# Side-chain swaps in a minibinder for a bacterial dehydrogenase

The target is a bacterial short chain dehydrogenase family protein.

Target sequence: MTCDVADEQQVDAAVGLAIQQLGGIDILINNAGRHLTKYNQPFSVLSRDDIRELFEVNVIGVINCTLACRDSMRERGGGVVLNISSMAGFMNVSPYGVSKLAVRGLTVAFASELSPDRIRVNAIAPGLTNTENALADLPHGLVDDIVRERQLVHRLGTTDDVVSAMLYLCSDDSSFITGETLKVSGGYPLNF

Starting binder: MSRFVDESKMSPEDLERFLRLPRRFAEAGGPGKVVVPFSSDDDTFSILAAFDTEEVKKELEEAS

In silico complex, binder last:
């Protein structure tokens, strides 16, 4: 079913259908986002409409989906929201990076706001992965430099690296963790 | 009614997550009703995927 996360009416309809099919919601993974290639350029290169569209999906979309799922999670006695930030959200050198920084802020804000409902809210921030999009989006010399010279784990990440972290933060094994963004980036960058 | 997605319109990262998450959640053994929005690579559509880990676990056991 088509569901534009920037359109809160489409989100409400799709979540409503999911609740009917599942009988409720326990876990939301806010995975939708605009593609890195277009939006990881300087602010002066992108039009304001491009920047608005980026924030509508990457930021407002997280708000729309989280609020749409909240009541079902509360009625079920709690839940987990997992957001997808990026290593770029710790570097903040592009519109894409700033949008992923905003996701870190939403993670903190919703962890606080939804705690009375027993909803935990965390994020992961993936680094460089061995997918074709990540390799195509960056110059090969830059990828090699980051992996060899910047990362402390000297390899590209994999889908399994990311999914394993997602499973942990969605499980009861992380029940004492909320409001946190976990970098899954091989130690790059090391900033807070 | 089908929850299927035109896989040719998904990014490689999203496709890998879409195919792997239901299985990985089922194998982890936790019950849960999971919702995951995805975006297409070319911005032509986005979808909301929904799965029940118990139902996925049953499907995997029947296929083995």
């Amino acid at each position: 079913m088509t569901c534009d996360v920037a359109d809160e009416q489409q989100v409400d309809a799709a979540v409503g259908l999911a609740i009917q099919q599942l009988g409720g919601i326990d876990i939301l993974i806010n995975n939708a986002g605009r593609h890195l290639t277009k939006y990881n350029q300087p602010f002066s290169v992108l039009s304001r409409d491009d920047i608005r569209e980026l924030f509508e999906v990457n930021v407002i979309g997280v708000i729309n989906c989280t609020l749409a799922c909240r009541d079902s999670m509360r009625e079920r006695g709690g839940g987990v929201v997992l957001n997808i930030s990026s290593m770029a959200g710790f570097m903040n050198v592009s519109p894409y990076g700033v949008s992923k920084l905003a996701v870190r802020g939403l993670t903190v804000a919703f962890a606080s706001e939804l705690s009375p409902d027993r909803i935990r809210v965390n994020a992961i921030a993936p680094g460089l992965t061995n997918t074709e999009n990540a390799l195509a989006d960056l110059p090969h010399g830059l990828v090699d430099d980051i992996v060899r010279e910047r990362q402390l784990v000297h390899r590209l990440g994999t889908t399994d690296d990311v999914v394993s972290a997602m499973l942990y933060l969605c499980s009861d094994d992380s029940s004492f963790i909320t409001g946190e963004t976990l970098k899954v980036s091989g130690g790059y960058p090391l900033n807070f | 009614m089908s929850r299927f997605v035109d896989e040719s319109k998904m990014s490689p990262e999203d496709l890998e997550r879409f195919l792997r998450l239901p299985r990985r959640f089922a194998e982890a053994g936790g019950p849960g009703k999971v919702v995951v929005p995805f975006s297409s690579d070319d911005d032509t559509f986005s979808i909301l995927a929904a799965f029940d880990t118990e139902e996925v676990k049953k499907e995997l056991e029947e296929a083995s």

All structures and binding effects here are predicted by a model, and none is an experimental finding.

## The binder's helix and central strand

The first candidate swaps arginine 24 to isoleucine and valine 36 to alanine. On the binder's helix, Arg24 forms a salt bridge with target Asp160, hydrogen-bonds to Ser164 and rests on Val163 and Leu167. Val36, on the central strand, touches target Ile29 and Asn31. The variant is predicted to bind worse than the starting design, which remains the baseline. Ile24 keeps only the nonpolar contacts and Ala36 hardly reaches Ile29, so either loss could be responsible.

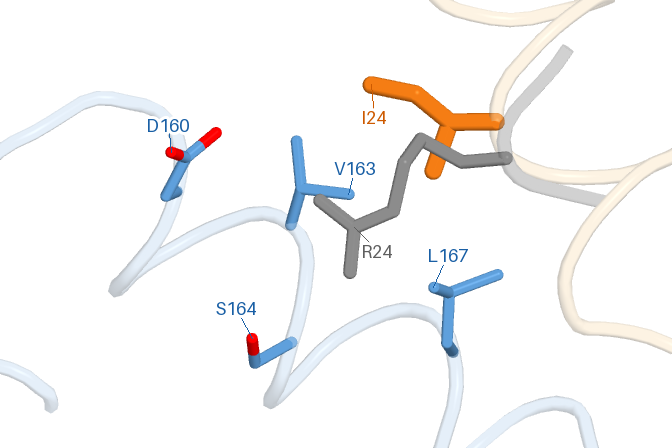
Arginine 24 to isoleucine beside target Asp160, Val163, Ser164 and Leu167, with the old side chain gray, the new one orange and target residues blue. Dashes in these pictures mark polar contacts in a single prediction; the text counts only contacts that most of the models share.

Next come proline 37 to arginine and aspartate 52 to leucine. The binder's Pro37 sits against target Val5 and Ala32, while its Asp52 only grazes target Leu22. Consider this pair, which tends to worsen predicted binding greatly. The model cannot place the binder reliably, perhaps because a long, charged arginine fits poorly where proline sat.

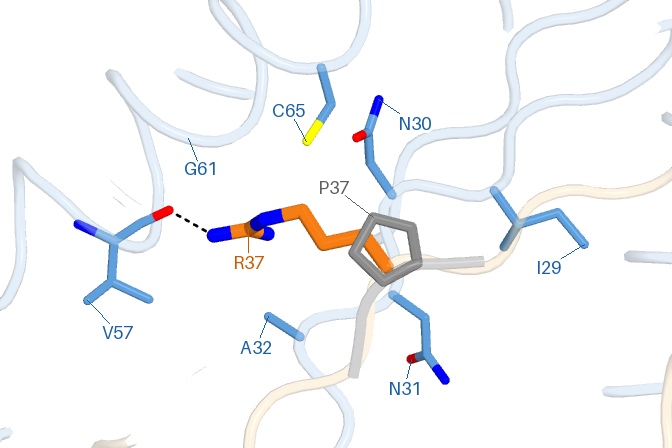
Proline 37 to arginine near target Ile29, Asn31, Ala32 and Cys65.

Another candidate changes glutamate 16 to arginine and valine 34 to methionine. Glu16 lies against target Thr159, and Val34 against target Ile27. For this binder, the swaps hinder modelled binding. Met34 additionally reaches target Ile29, but Arg16 finds no lasting partner and the helix loses its hydrogen bonds to target Asn31. The cause is uncertain.

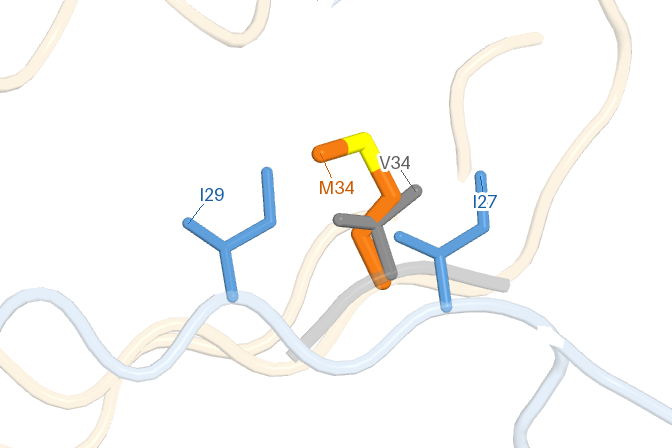
Valine 34 to methionine beside target Ile27 and Ile29.

## Around the target's N-terminal region

On the binder's third strand, leucine 48 to aspartate is paired with aspartate 52 to serine. Leu48 nestles against target Cys3 and Ala14, and Asp52 skims target Leu22. From what the model says, the pair likely diminishes binding sharply. No dependable complex emerges. A carboxylate, which needs water or polar partners, probably suits this nonpolar spot badly.

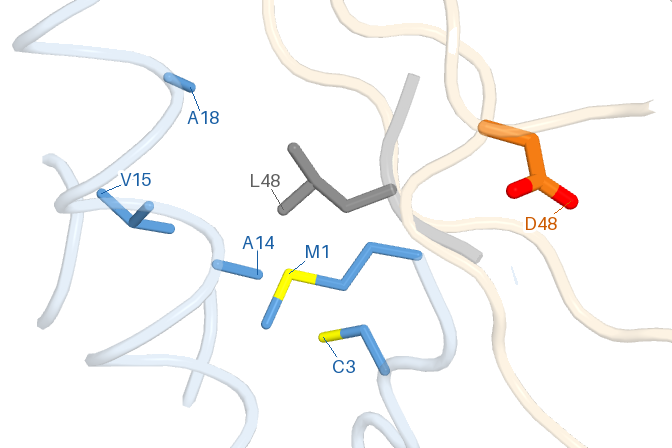
Leucine 48 to aspartate, laid onto the baseline's pose, near target Met1, Cys3 and Ala14.

The next candidate takes lysine 33 to asparagine and leucine 48 to alanine, again altering the contact with target Cys3 and Ala14. Lys33 lies along target Leu22, Gly24 and Arg76, while its backbone pairs with target Asp26 and Ile27. The variant binds far worse in the model. Asn33 preserves that pairing but no longer reaches Arg76, and Ala48 makes only a backbone hydrogen bond to target Met1. Reduced packing at both sites is a plausible cause.

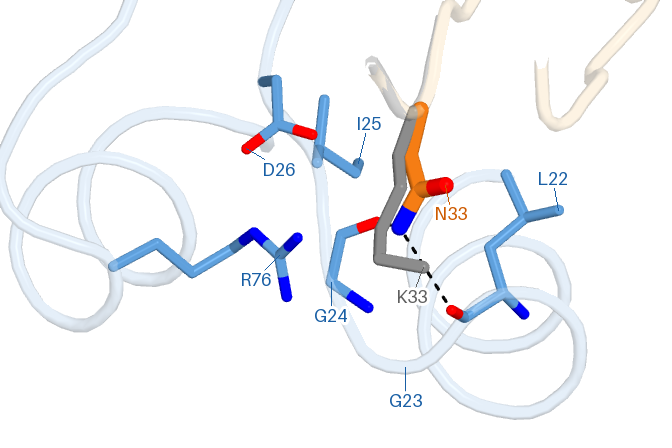
Lysine 33 to asparagine beside target Leu22, Gly24, Asp26 and Arg76.

## The helix face and the strand's edge

Glutamate 13 to phenylalanine comes with leucine 21 to phenylalanine. Glu13 hydrogen-bonds to target Thr129, and Leu21 leans on target Val163 and Met166. Consider these swaps, which are expected to worsen binding. Phe13 now touches target Glu132, Phe21 trades Val163 for target Ile29, and binder Asp43 loses its salt bridge to target Arg34. The rings may not make up for the lost polar bonds.

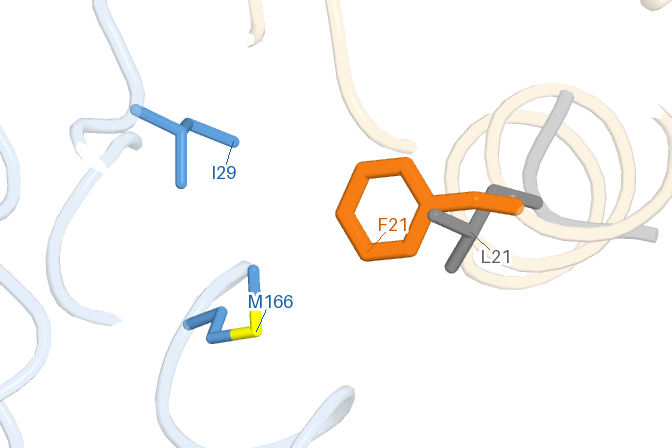
Leucine 21 to phenylalanine near target Ile29 and Met166, with the old binder laid onto the new pose.

Now lysine 33 to proline joins aspartate 52 to tyrosine. Both original residues touch target Leu22, Asp52 only lightly, and Lys33 also pairs with the target's backbone. For this binder, the combination severely hinders predicted binding. Its placement becomes uncertain. Proline lacks an amide hydrogen and could disrupt strand pairing, although every candidate that replaces Asp52 also loses a reliable pose.

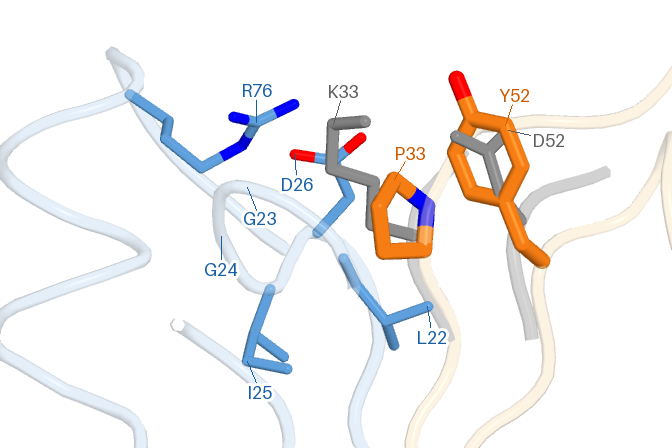
Lysine 33 to proline and aspartate 52 to tyrosine near target Leu22, Gly24, Asp26 and Arg76.

## The patch around target Leu167 and Cys170

This candidate swaps phenylalanine 25 to lysine and aspartate 41 to glutamine. The helix residue Phe25 sits among target Ile27, Ile29, Leu167 and Cys170, while Asp41, in a loop, touches target His35. The model suggests that the pair likely diminishes binding a great deal. It settles on no clear arrangement, plausibly because a charge replaces a ring in a hydrophobic cluster.

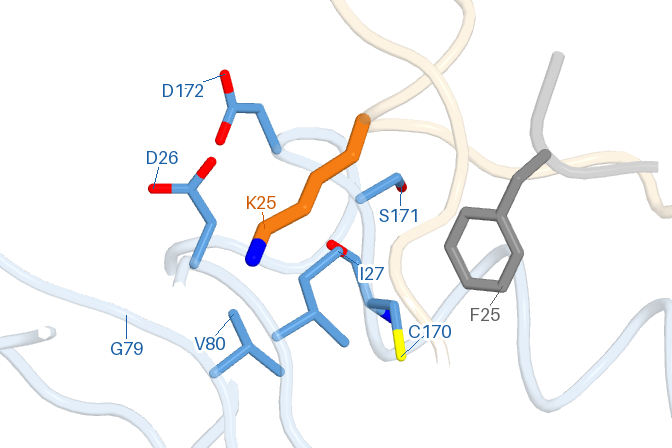
Phenylalanine 25 to lysine, laid onto the baseline's pose, near target Asp26, Ile27 and Cys170.

Next are glycine 30 to valine and valine 36 to tyrosine. Gly30, in the loop after the helix, has no steady partner, and Val36 touches target Ile29 and Asn31. The variant is predicted to bind better and becomes the baseline, so both swaps carry forward. Val30 covers target Leu167, Cys170 and Ser171, Tyr36 stays on Ile29, and binder Ala28 and Val34 gain contacts with Leu167 and Ile29, respectively. Burying more nonpolar surface probably helps, though neither swap is tested alone.

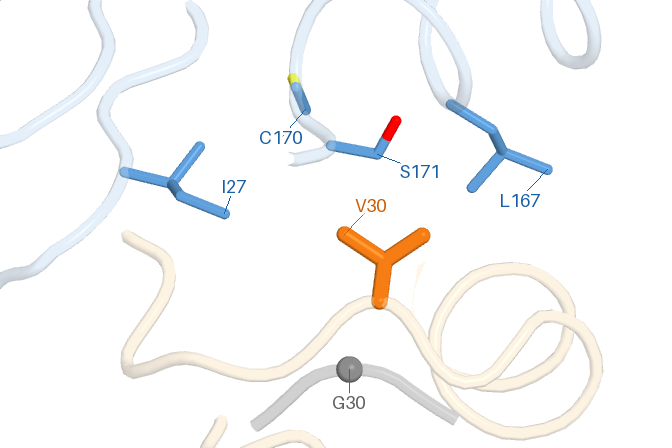
Glycine 30 to valine beside target Ile27, Leu167, Cys170 and Ser171.

On this baseline, phenylalanine 25 to tryptophan accompanies phenylalanine 38 to glutamate. Phe25 contacts target Ile29, Leu167 and Cys170, whereas Phe38 just brushes target Asn31 and Ala32. Consider this combination, which greatly worsens computed binding. With no trustworthy pose, the contacts cannot say whether added bulk or added charge matters more.

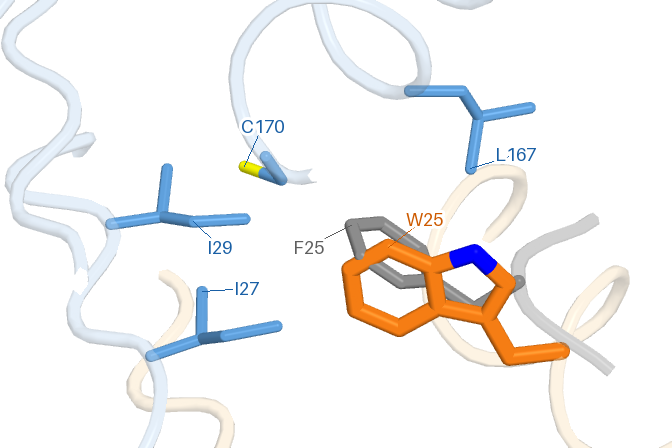
Phenylalanine 25 to tryptophan among target Ile27, Ile29, Leu167 and Cys170.

## Along the paired strands

Lysine 33 to tryptophan is tried with phenylalanine 38 to isoleucine. Lys33 still lies along target Leu22, Gly24 and Arg76, and Phe38 at the fringe of target Asn31 and Ala32. For this binder, the swaps are expected to hinder binding badly. Trp33 keeps the backbone pairing and Ile38 remains peripheral, while binder Pro37 and Leu48 lose target Leu28 and Cys3, respectively. These modest shifts do not explain so large a drop.

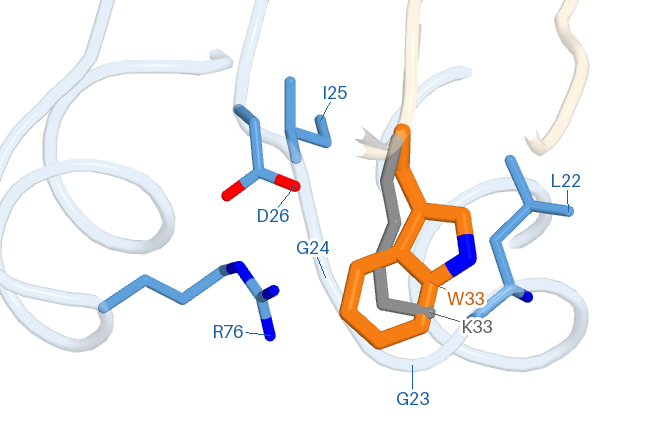
Lysine 33 to tryptophan beside target Leu22, Gly23, Gly24 and Arg76.

Another candidate combines phenylalanine 25 to tryptophan, in the cluster around target Leu167, with lysine 33 to arginine, beside target Leu22 and Arg76. Going by the model, this likely diminishes binding. Trp25 adds target Met166 and Arg33 forms a salt bridge with target Asp26, but binder Val30 loses target Cys170. The larger ring may crowd its neighbor. Since Trp25 docks here, Glu38 may have contributed to the earlier, steeper decline.

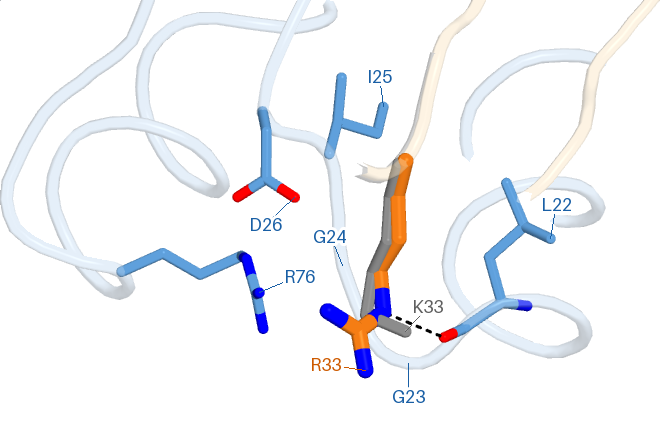
Lysine 33 to arginine beside target Leu22, Gly24, Asp26 and Arg76.

Tyrosine 36 to arginine comes with leucine 48 to isoleucine. Tyr36 rests on target Ile29, and Leu48 touches target Cys3 and Ala14 while pairing with the backbone of Met1. The variant is modelled to bind far worse. No convincing complex forms. A charge against Ile29 is one possible cause, and isoleucine's different branching is another.

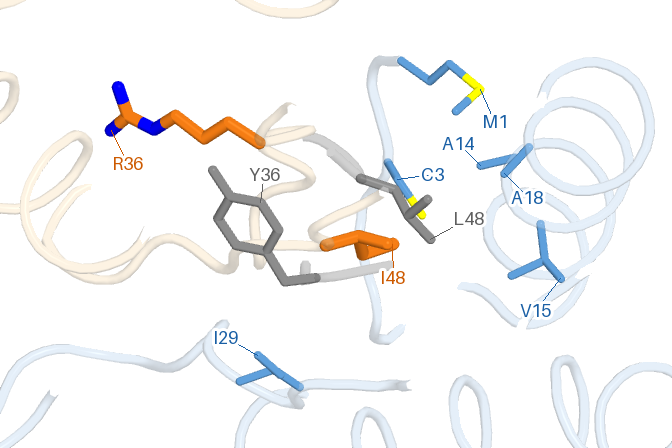
Leucine 48 to isoleucine and tyrosine 36 to arginine, laid onto the baseline's pose, near target Met1, Cys3, Ala14 and Ile29.

The following candidate takes glutamate 13 to leucine and leucine 48 to arginine. Glu13 now sits near the like-charged target Glu132, and Leu48 contacts target Met1, Cys3 and Ala14. Consider this pair, which tends to worsen binding in the model. Leu13 scarcely meets target Asn133, and Arg48 only grazes Met1. Losing the leucine's packing probably outweighs any relief of repulsion.

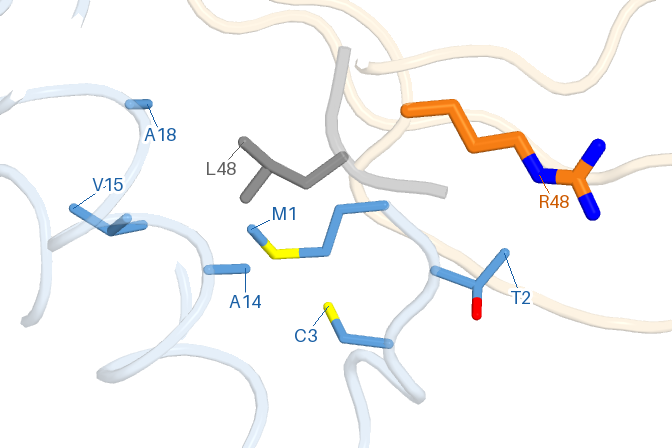
Leucine 48 to arginine near target Met1, Cys3 and Ala14.

Proline 22 to alanine is paired with proline 37 to valine. Pro22, in the helix, has no consistent target contact. Pro37 touches target Val5, Leu28 and Cys65 and pairs with the backbone of Ala32. For this binder, the swaps help predicted binding greatly, and the candidate becomes the baseline. Val37 keeps Cys65 and extends the backbone bonding to target Ile29 and Asn31, while binder Tyr36 gains a hydrogen bond to Asn31. Valine supplies an amide hydrogen and, unlike the arginine tried here, is compact and nonpolar. Ala22 still has no partner but may steady the helix, so the credit cannot be divided.

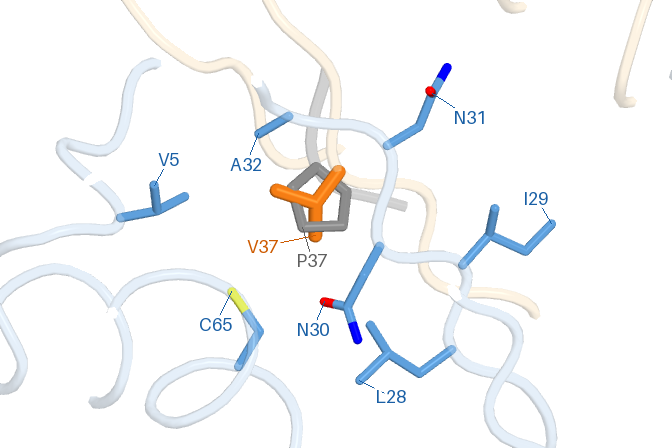
Proline 37 to valine beside target Leu28, Ile29, Asn31, Ala32 and Cys65.

## What this target wants from a binder

The best design carries proline 22 to alanine, glycine 30 to valine, valine 36 to tyrosine and proline 37 to valine. It has a confidently modelled interface and is predicted to bind far better than the starting design.

Final binder: MSRFVDESKMSPEDLERFLRLARRFAEAGVPGKVVYVFSSDDDTFSILAAFDTEEVKKELEEAS

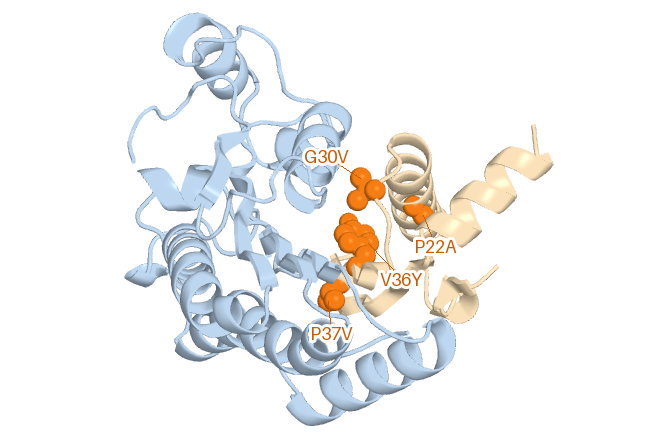
The final complex, with the target pale blue, the binder pale orange and side chains that differ from the start as orange spheres.

The predictions favor a binder strand at positions 33 to 37 that pairs with the target's backbone from Asp26 to Ala32. They prefer lysine at 33, an uncharged, sizable residue such as tyrosine at 36, and a compact nonpolar one such as valine at 37.

Beside that strand, they favor binder Leu21, Phe25 and Val30 covering the hydrophobic surface around target Met166, Leu167 and Cys170. Binder Arg24 supplies a complementary charge for target Asp160, and binder Leu48 sits against target Ala14.

They disfavor charges at binder positions 25, 36, 37 and 48, larger rings at 21 and 25, proline in the pairing strand, and replacing Phe38 or Asp52 despite their light contacts. Because every swap comes with a partner, these preferences for single positions remain inferences.